The target is the effector-associated constant component EACC1 from an unclassified Streptomyces.

Target sequence: MSSHTYAIRVGGDSGGEDLRRLAQWLRDDEYVGEAGALSFEAGPPVEGAMGAAFDLIQFCVDSGFQTANLILAVSLWRGTRSVPPEVTIERDGVRIEVRGADPDTVARLAARLENG

Starting minibinder sequence: SLEKIKGLEKMEKLLIKLIKEVKKEIKRVEEESDPDDEKAIKELKELKFNKRFLKSTLKKARKILKREKAELAAQ

A model of the two together, with the target as the first chain:
Amino acid sequence: MSSHTYAIRVGGDSGGEDLRRLAQWLRDDEYVGEAGALSFEAGPPVEGAMGAAFDLIQFCVDSGFQTANLILAVSLWRGTRSVPPEVTIERDGVRIEVRGADPDTVARLAARLENG
Amino acid sequence: SLEKIKGLEKMEKLLIKLIKEVKKEIKRVEEESDPDDEKAIKELKELKFNKRFLKSTLKKARKILKREKAELAAQ
Repeated sequence: MSSHTYAIRVGGDSGGEDLRRLAQWLRDDEYVGEAGALSFEAGPPVEGAMGAAFDLIQFCVDSGFQTANLILAVSLWRGTRSVPPEVTIERDGVRIEVRGADPDTVARLAARLENG
Repeated sequence: SLEKIKGLEKMEKLLIKLIKEVKKEIKRVEEESDPDDEKAIKELKELKFNKRFLKSTLKKARKILKREKAELAAQ
């Protein structure tokens, strides 16, 4: 049985508030819950930084889940923020940055994650 | 803001396109496959789940877009 694990991080100097809001956004989606399991984990300490460590969301899904759907959900959430933060999604060592809802960008980013 | 509305409208158009594409793929698989084919059954289940997710996401995008347009009009 194959599955995929996505690691989702939100950029920012405070570390955690936006990630927690994104996690709530994803958990509130019934179809995200049907697709897989979400967990909220503290990220490793950042060497040289005072205080905050990045937290991350792990999203483990069946292989039939479409990567573009995750990118679209994150892009929509970013659209609800007054200052949309940078979001990084990683799968199998391939990392992408979600910046907007542009159709060509979503398709290109999904292909990178699926083919890498 | 107006930039946020434009971004949401682009996302709405993308979601509509993706829903049309997944509907076409569902029809193709249903027409081209033996209904007892286990691979086709699994593929259809995944495609139908993808379609439901895209429709749910589109509904959310439209709700946010309506709210953002109302806020802009009130300024």

Every structure described here, and every gain, loss or lack of change, is a computational estimate rather than a measurement.

## Variant 1: binder position 18

Mutating leucine 18 to histidine in the binder's first helix gives a variant that ranks higher than the starting design. Both side chains pack against target Leu72, and the new contacts appear on the binder's second helix. There, Asn50 gains hydrogen bonds to the backbone of target Gly64 and Gln66, and Phe53 begins to pack against target Val32. The benefit may therefore be indirect, with histidine letting the two helices settle more closely onto the target. This variant becomes the template, the design on which further mutations are made.

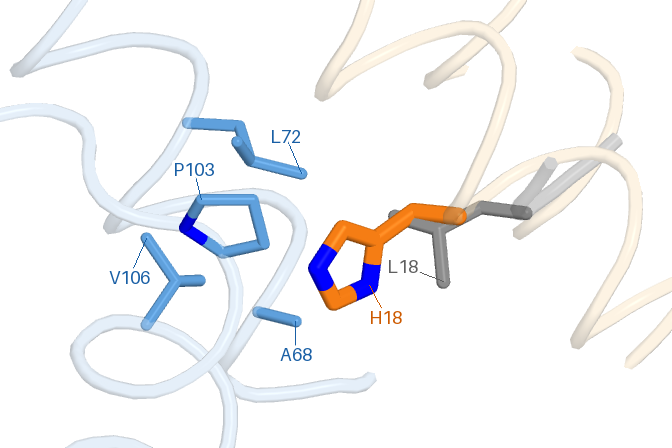
Leucine 18 to histidine near target Ala68, Leu72, Pro103 and Val106, with the old side chain in gray, the new one in orange and target residues in blue. Dashes in these pictures mark polar contacts in a single prediction; some don't hold up in repeat predictions, and the text doesn't count them.

## Variant 2: binder position 50

Changing asparagine 50 to glutamine, in the second helix, is expected to give a much weaker binder. Asn50 packs against target Gln66 and hydrogen-bonds to target Asn69 and to the backbone of Gly64 and Gln66. Glutamine retains only the bond to Asn69. Binder His18 also loses its packing on target Leu72, and binder Phe49 comes away from target Glu34 and Ala35. The amide group is the same, so the extra methylene probably carries it out of register with the target backbone and disturbs the surrounding fit. The template keeps Asn50.

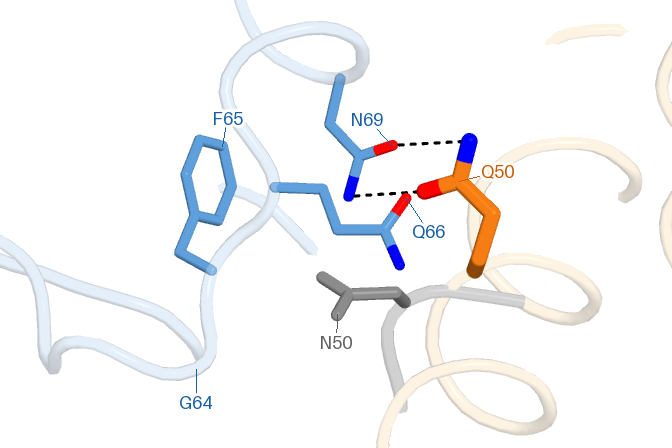
Asparagine 50 to glutamine, with target Gly64, Phe65, Gln66 and Asn69.

## Variant 3: binder position 57

The variant with threonine 57 to leucine ranks lower than the template. Thr57, in the second helix, only grazes target Leu72, Ala73 and Leu76, whereas leucine packs against Leu72 and Ala73. Binder Ser56 gains a hydrogen bond to target Asp29, but binder Asn50 loses its bond to the backbone of target Gln66. The larger side chain may shift the helix enough to cost more than the added packing returns. The mutation is dropped.

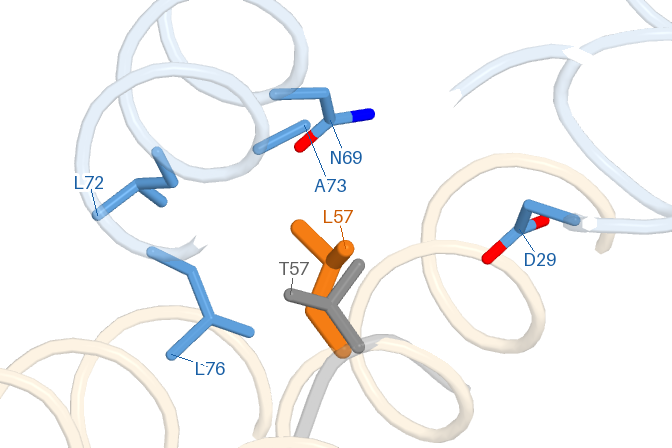
Threonine 57 to leucine, with target Asp29, Leu72, Ala73 and Leu76.

## Variant 4: binder position 14

With leucine 14 to alanine in the first helix, the design ranks better than the template. Leu14 packs against target Leu72, Pro103 and Val106, while the much smaller alanine sits against Asp102 and Pro103. Binder Met11 loses a contact with target Leu72, and binder His18 gains one with target Ala68. Removing bulk plausibly lets this helix approach the target around Pro103 and improves the placement of His18, one turn away. The variant, carrying Ala14 and His18, is the new template.

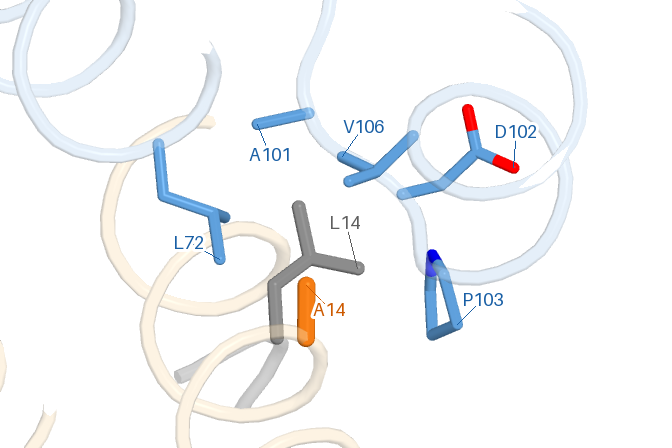
Leucine 14 to alanine, with target Leu72, Asp102, Pro103 and Val106.

## Variant 5: binder position 57

Threonine 57 to asparagine ranks worse than the template. Asparagine packs against target Leu76, which threonine only brushes, and the contacts offer no clear reason for the decline. Both a nonpolar and a polar replacement add packing here and still rank lower, which suggests that the compact shape of threonine suits the space beside target Leu72, Ala73 and Leu76. Thr57 stays.

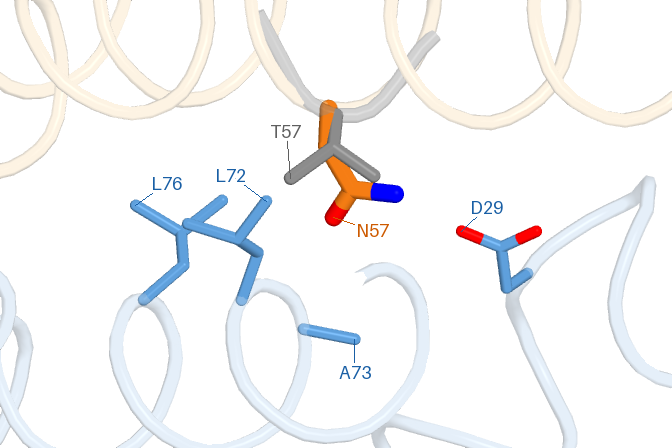
Threonine 57 to asparagine, with target Leu72, Ala73 and Leu76.

## Variant 6: binder position 46

A weaker binder is expected from glutamate 46 to tyrosine, in the second helix. Glu46 packs against target Gly64 and lies close to the like charge of target Asp62. Tyrosine removes that charge pairing, hydrogen-bonds to Asp62 and packs against both residues. These changes look favorable, so the contacts do not account for the result. The template retains Glu46.

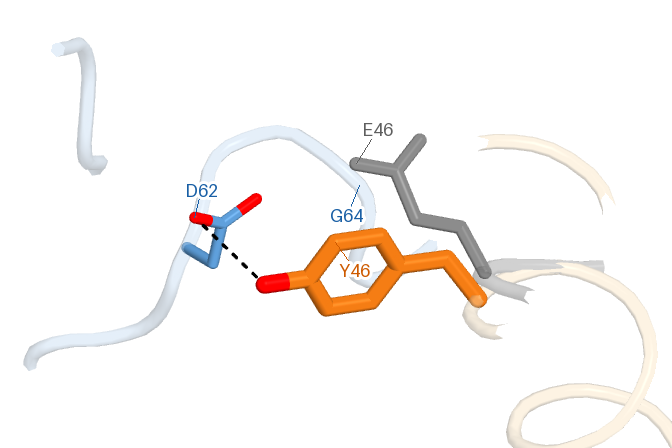
Glutamate 46 to tyrosine, with target Asp62 and Gly64.

## Variant 7: binder position 22

Valine 22 to leucine, in the first helix, leaves the ranking essentially unchanged. Each side chain makes only marginal contact with target Gln66. The position appears to lie at the edge of the interface, where a slightly larger aliphatic group has little to gain or disturb. Val22 is kept.

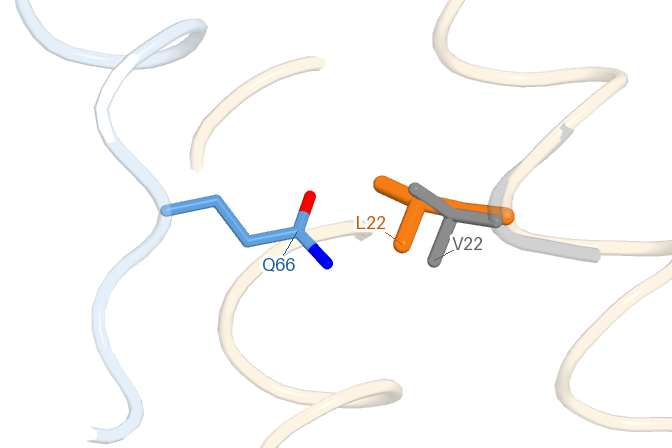
Valine 22 to leucine, with target Gln66.

## Variant 8: binder position 53

Mutating phenylalanine 53 to valine in the second helix lowers the ranking. The phenyl ring packs among target Tyr31, Val32, Phe65, Asn69 and Ala73, and valine no longer reaches Val32 or Ala73. Binder Asn50 gains packing on target Phe65 and a hydrogen bond from its own backbone to target Asn69, and binder Lys60 packs against target Asp29. These additions apparently cannot make up for leaving a largely hydrophobic pocket partly empty. Phe53 remains in the template.

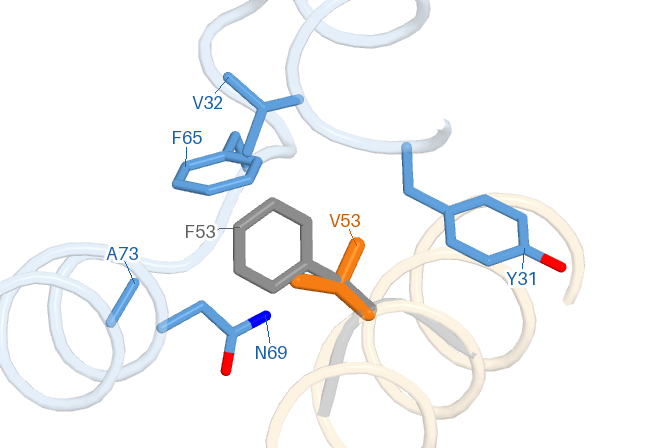
Phenylalanine 53 to valine, with target Tyr31, Val32, Phe65, Asn69 and Ala73.

## Variant 9: binder position 18

Histidine 18 to leucine restores the starting residue, now alongside Ala14, and ranks far lower than the template. In this background His18 hydrogen-bonds to target Gln66 and packs against target Ala68. Leucine does neither and only skims target Leu72. The losses extend to the second helix, where Asn50 gives up its bond to the backbone of target Gln66, Phe53 leaves target Ala73, and Leu54 leaves target Asn69. Together with variant 1, this suggests that histidine helps seat both helices, and its polar ring offers a hydrogen bond that leucine cannot. His18 is retained.

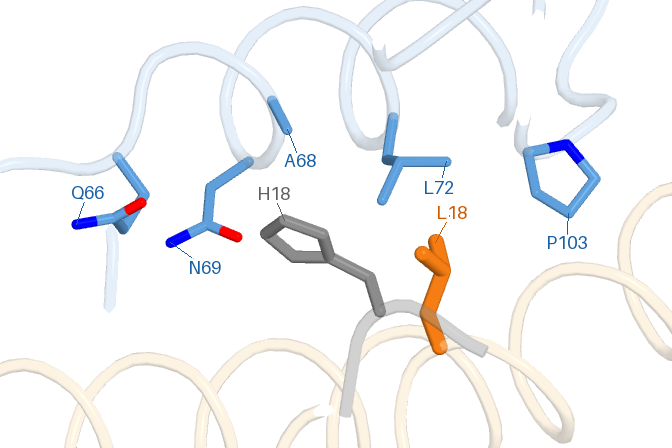
Histidine 18 to leucine, with target Gln66, Ala68, Asn69 and Leu72.

## Variant 10: binder position 52

The variant carrying arginine 52 to glycine is expected to be a weaker binder. Arg52, in the second helix, packs against target Tyr31, and glycine has no side chain to maintain more than a trace of that contact. Binder His18 also loses its packing on target Ala68, although binder Glu46 is no longer close to the like charge of target Asp62. Reduced coverage of Tyr31 is a likely cause, and the tendency of glycine to destabilize helices may contribute. The mutation is not carried forward.

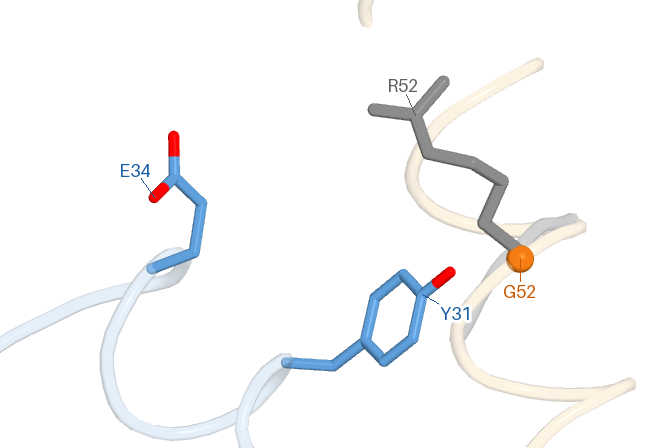
Arginine 52 to glycine, with target Tyr31 and Glu34.

## Variant 11: binder position 60

Lysine 60 to asparagine, further along the second helix, ranks much worse than the template. Lys60 forms a salt bridge with target Asp29. Asparagine is shorter and uncharged, and it makes only glancing contact with target Asp29 and Leu76. No other contact changes appear, so the lost charge pair is the most likely explanation. The template keeps its lysine.

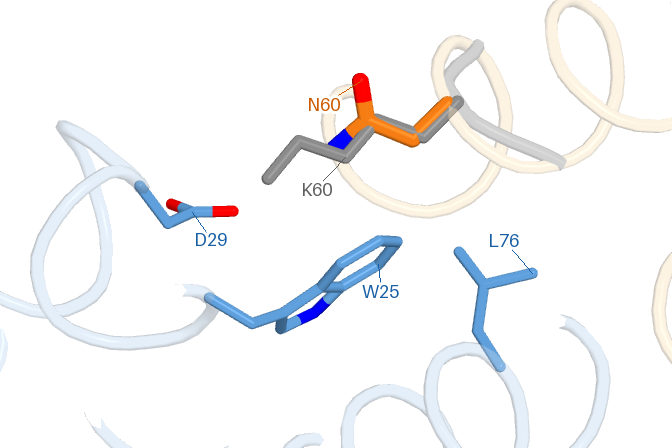
Lysine 60 to asparagine, with target Trp25, Asp29 and Leu76.

## Variant 12: binder position 53

Phenylalanine 53 to tyrosine ranks far below the template. The variant cannot be placed on the target with confidence, so its contacts are unknown and any explanation is tentative. The pocket formed by target Tyr31, Val32, Phe65, Asn69 and Ala73 may have neither room nor a suitable partner for the added hydroxyl. With valine also ranking lower, the site seems closely matched to an unsubstituted phenyl ring. Phe53 stays.

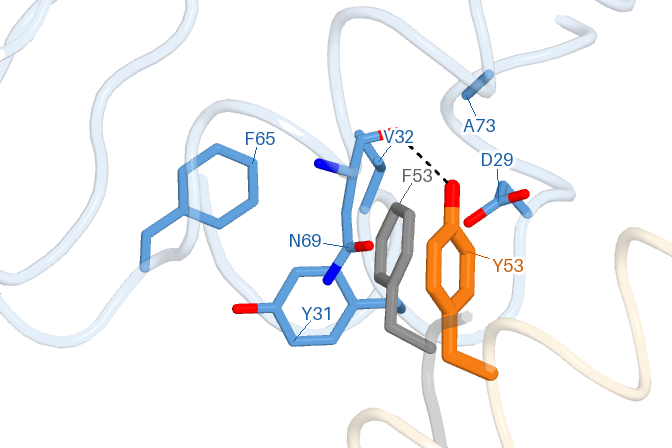
Phenylalanine 53 to tyrosine, with target Tyr31, Val32, Phe65, Asn69 and Ala73.

## Variant 13: binder position 8

The design ranks about the same after leucine 8 to isoleucine, near the start of the first helix. Leucine lightly touches target Leu76, and isoleucine lightly touches Leu76 and Gly79. Neither packs firmly in this background, which probably explains why the different branching has so little effect. The template keeps Leu8.

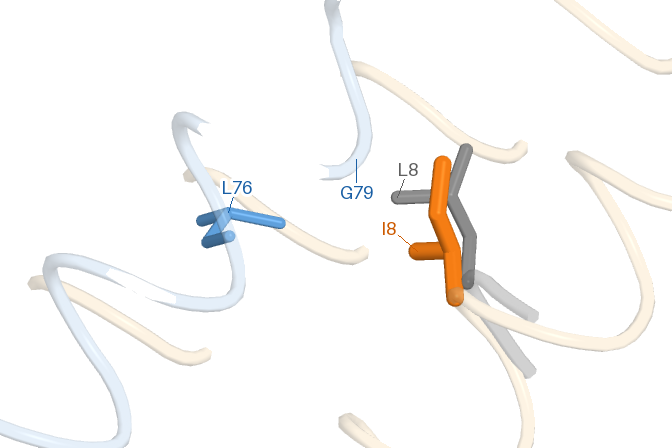
Leucine 8 to isoleucine, with target Leu76 and Gly79.

## Variant 14: binder position 49

Changing phenylalanine 49 to histidine in the second helix is expected to produce a far weaker binder. Phe49 lies against target Tyr31, Glu34 and Ala35. Histidine loses Tyr31 and hardly reaches the other two, and a new hydrogen bond from binder Ser56 to target Asp29 does not compensate. The smaller, more polar ring probably covers this surface too poorly. Phe49 is kept.

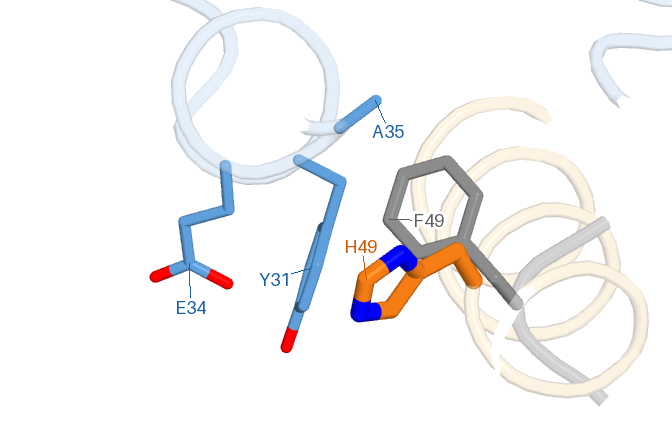
Phenylalanine 49 to histidine, with target Tyr31, Glu34 and Ala35.

## Variant 15: binder position 11

Methionine 11 to valine, in the first helix, ranks higher than the template. Valine packs against the same target residues as methionine, namely Ser75, Leu76 and Ala101, and binder Leu8 now packs against target Gly79. A shorter, less flexible side chain may fill this site adequately while letting the start of the helix lie closer to the target. Val11 joins Ala14 and His18 in the template.

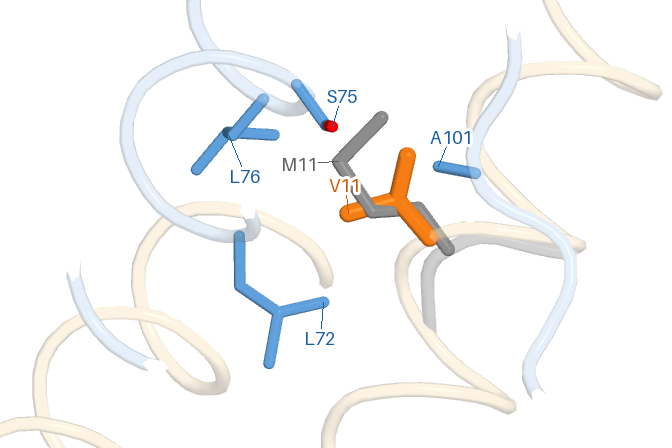
Methionine 11 to valine, with target Ser75, Leu76 and Ala101.

## Variant 16: binder position 56

Serine 56 to alanine, in the second helix, makes no appreciable difference to the ranking. Both residues pack against target Tyr31, so the serine hydroxyl seems dispensable. This is consistent with variants 3 and 14, which rank lower even though Ser56 gains a hydrogen bond to target Asp29. The template retains Ser56.

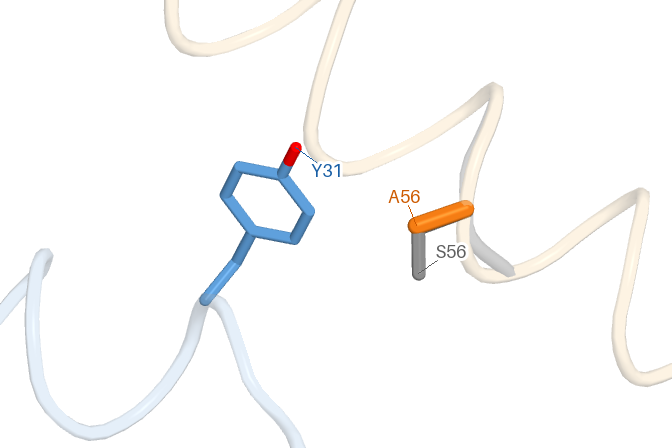
Serine 56 to alanine, with target Tyr31.

## Final design

The best design is variant 15, which combines methionine 11 to valine, leucine 14 to alanine and leucine 18 to histidine. It ranks far higher than the starting design, and its interface is predicted with confidence.

Final sequence: SLEKIKGLEKVEKALIKHIKEVKKEIKRVEEESDPDDEKAIKELKELKFNKRFLKSTLKKARKILKREKAELAAQ

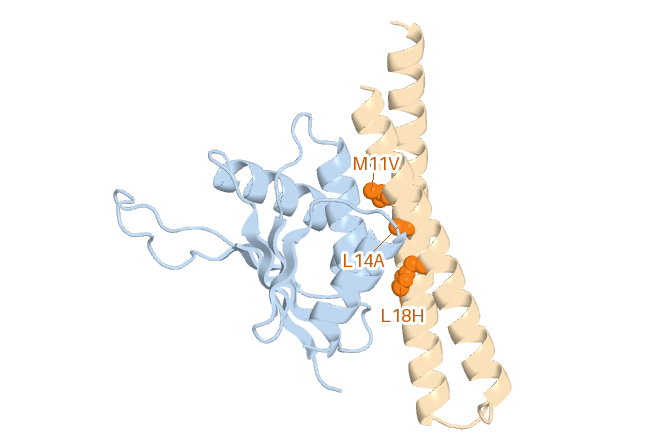
The final complex, with the target in pale blue, the binder in pale orange and the side chains that differ from the start as orange spheres.

## What the predictions favor

On the binder's second helix, the predictions favor phenylalanine at position 53, in the pocket between target Tyr31, Val32, Phe65, Asn69 and Ala73, and at position 49, across target Tyr31, Glu34 and Ala35. They also favor the short amide of Asn50 for hydrogen bonds to target Asn69 and the backbone of Gly64 and Gln66, and the long, positive side chain of Lys60 opposite target Asp29. Binder Arg52 helps cover target Tyr31, and threonine is preferred at position 57.

On the first helix, the predictions favor compact nonpolar residues at positions 11 and 14, with valine against target Ser75, Leu76 and Ala101 and alanine against target Pro103. Histidine at position 18 both hydrogen-bonds to target Gln66 and packs against target Ala68 and Leu72. Binder positions 8, 22 and 56 tolerate the conservative mutations tried.

The changes to avoid, on these estimates, are smaller or more polar replacements for either phenylalanine, a longer amide at 50, loss of the charge at 60, glycine at 52 and leucine at 18. Larger side chains at 46 and 57 also rank lower despite adding contacts, so this target appears to reward a close fit more than extra bulk.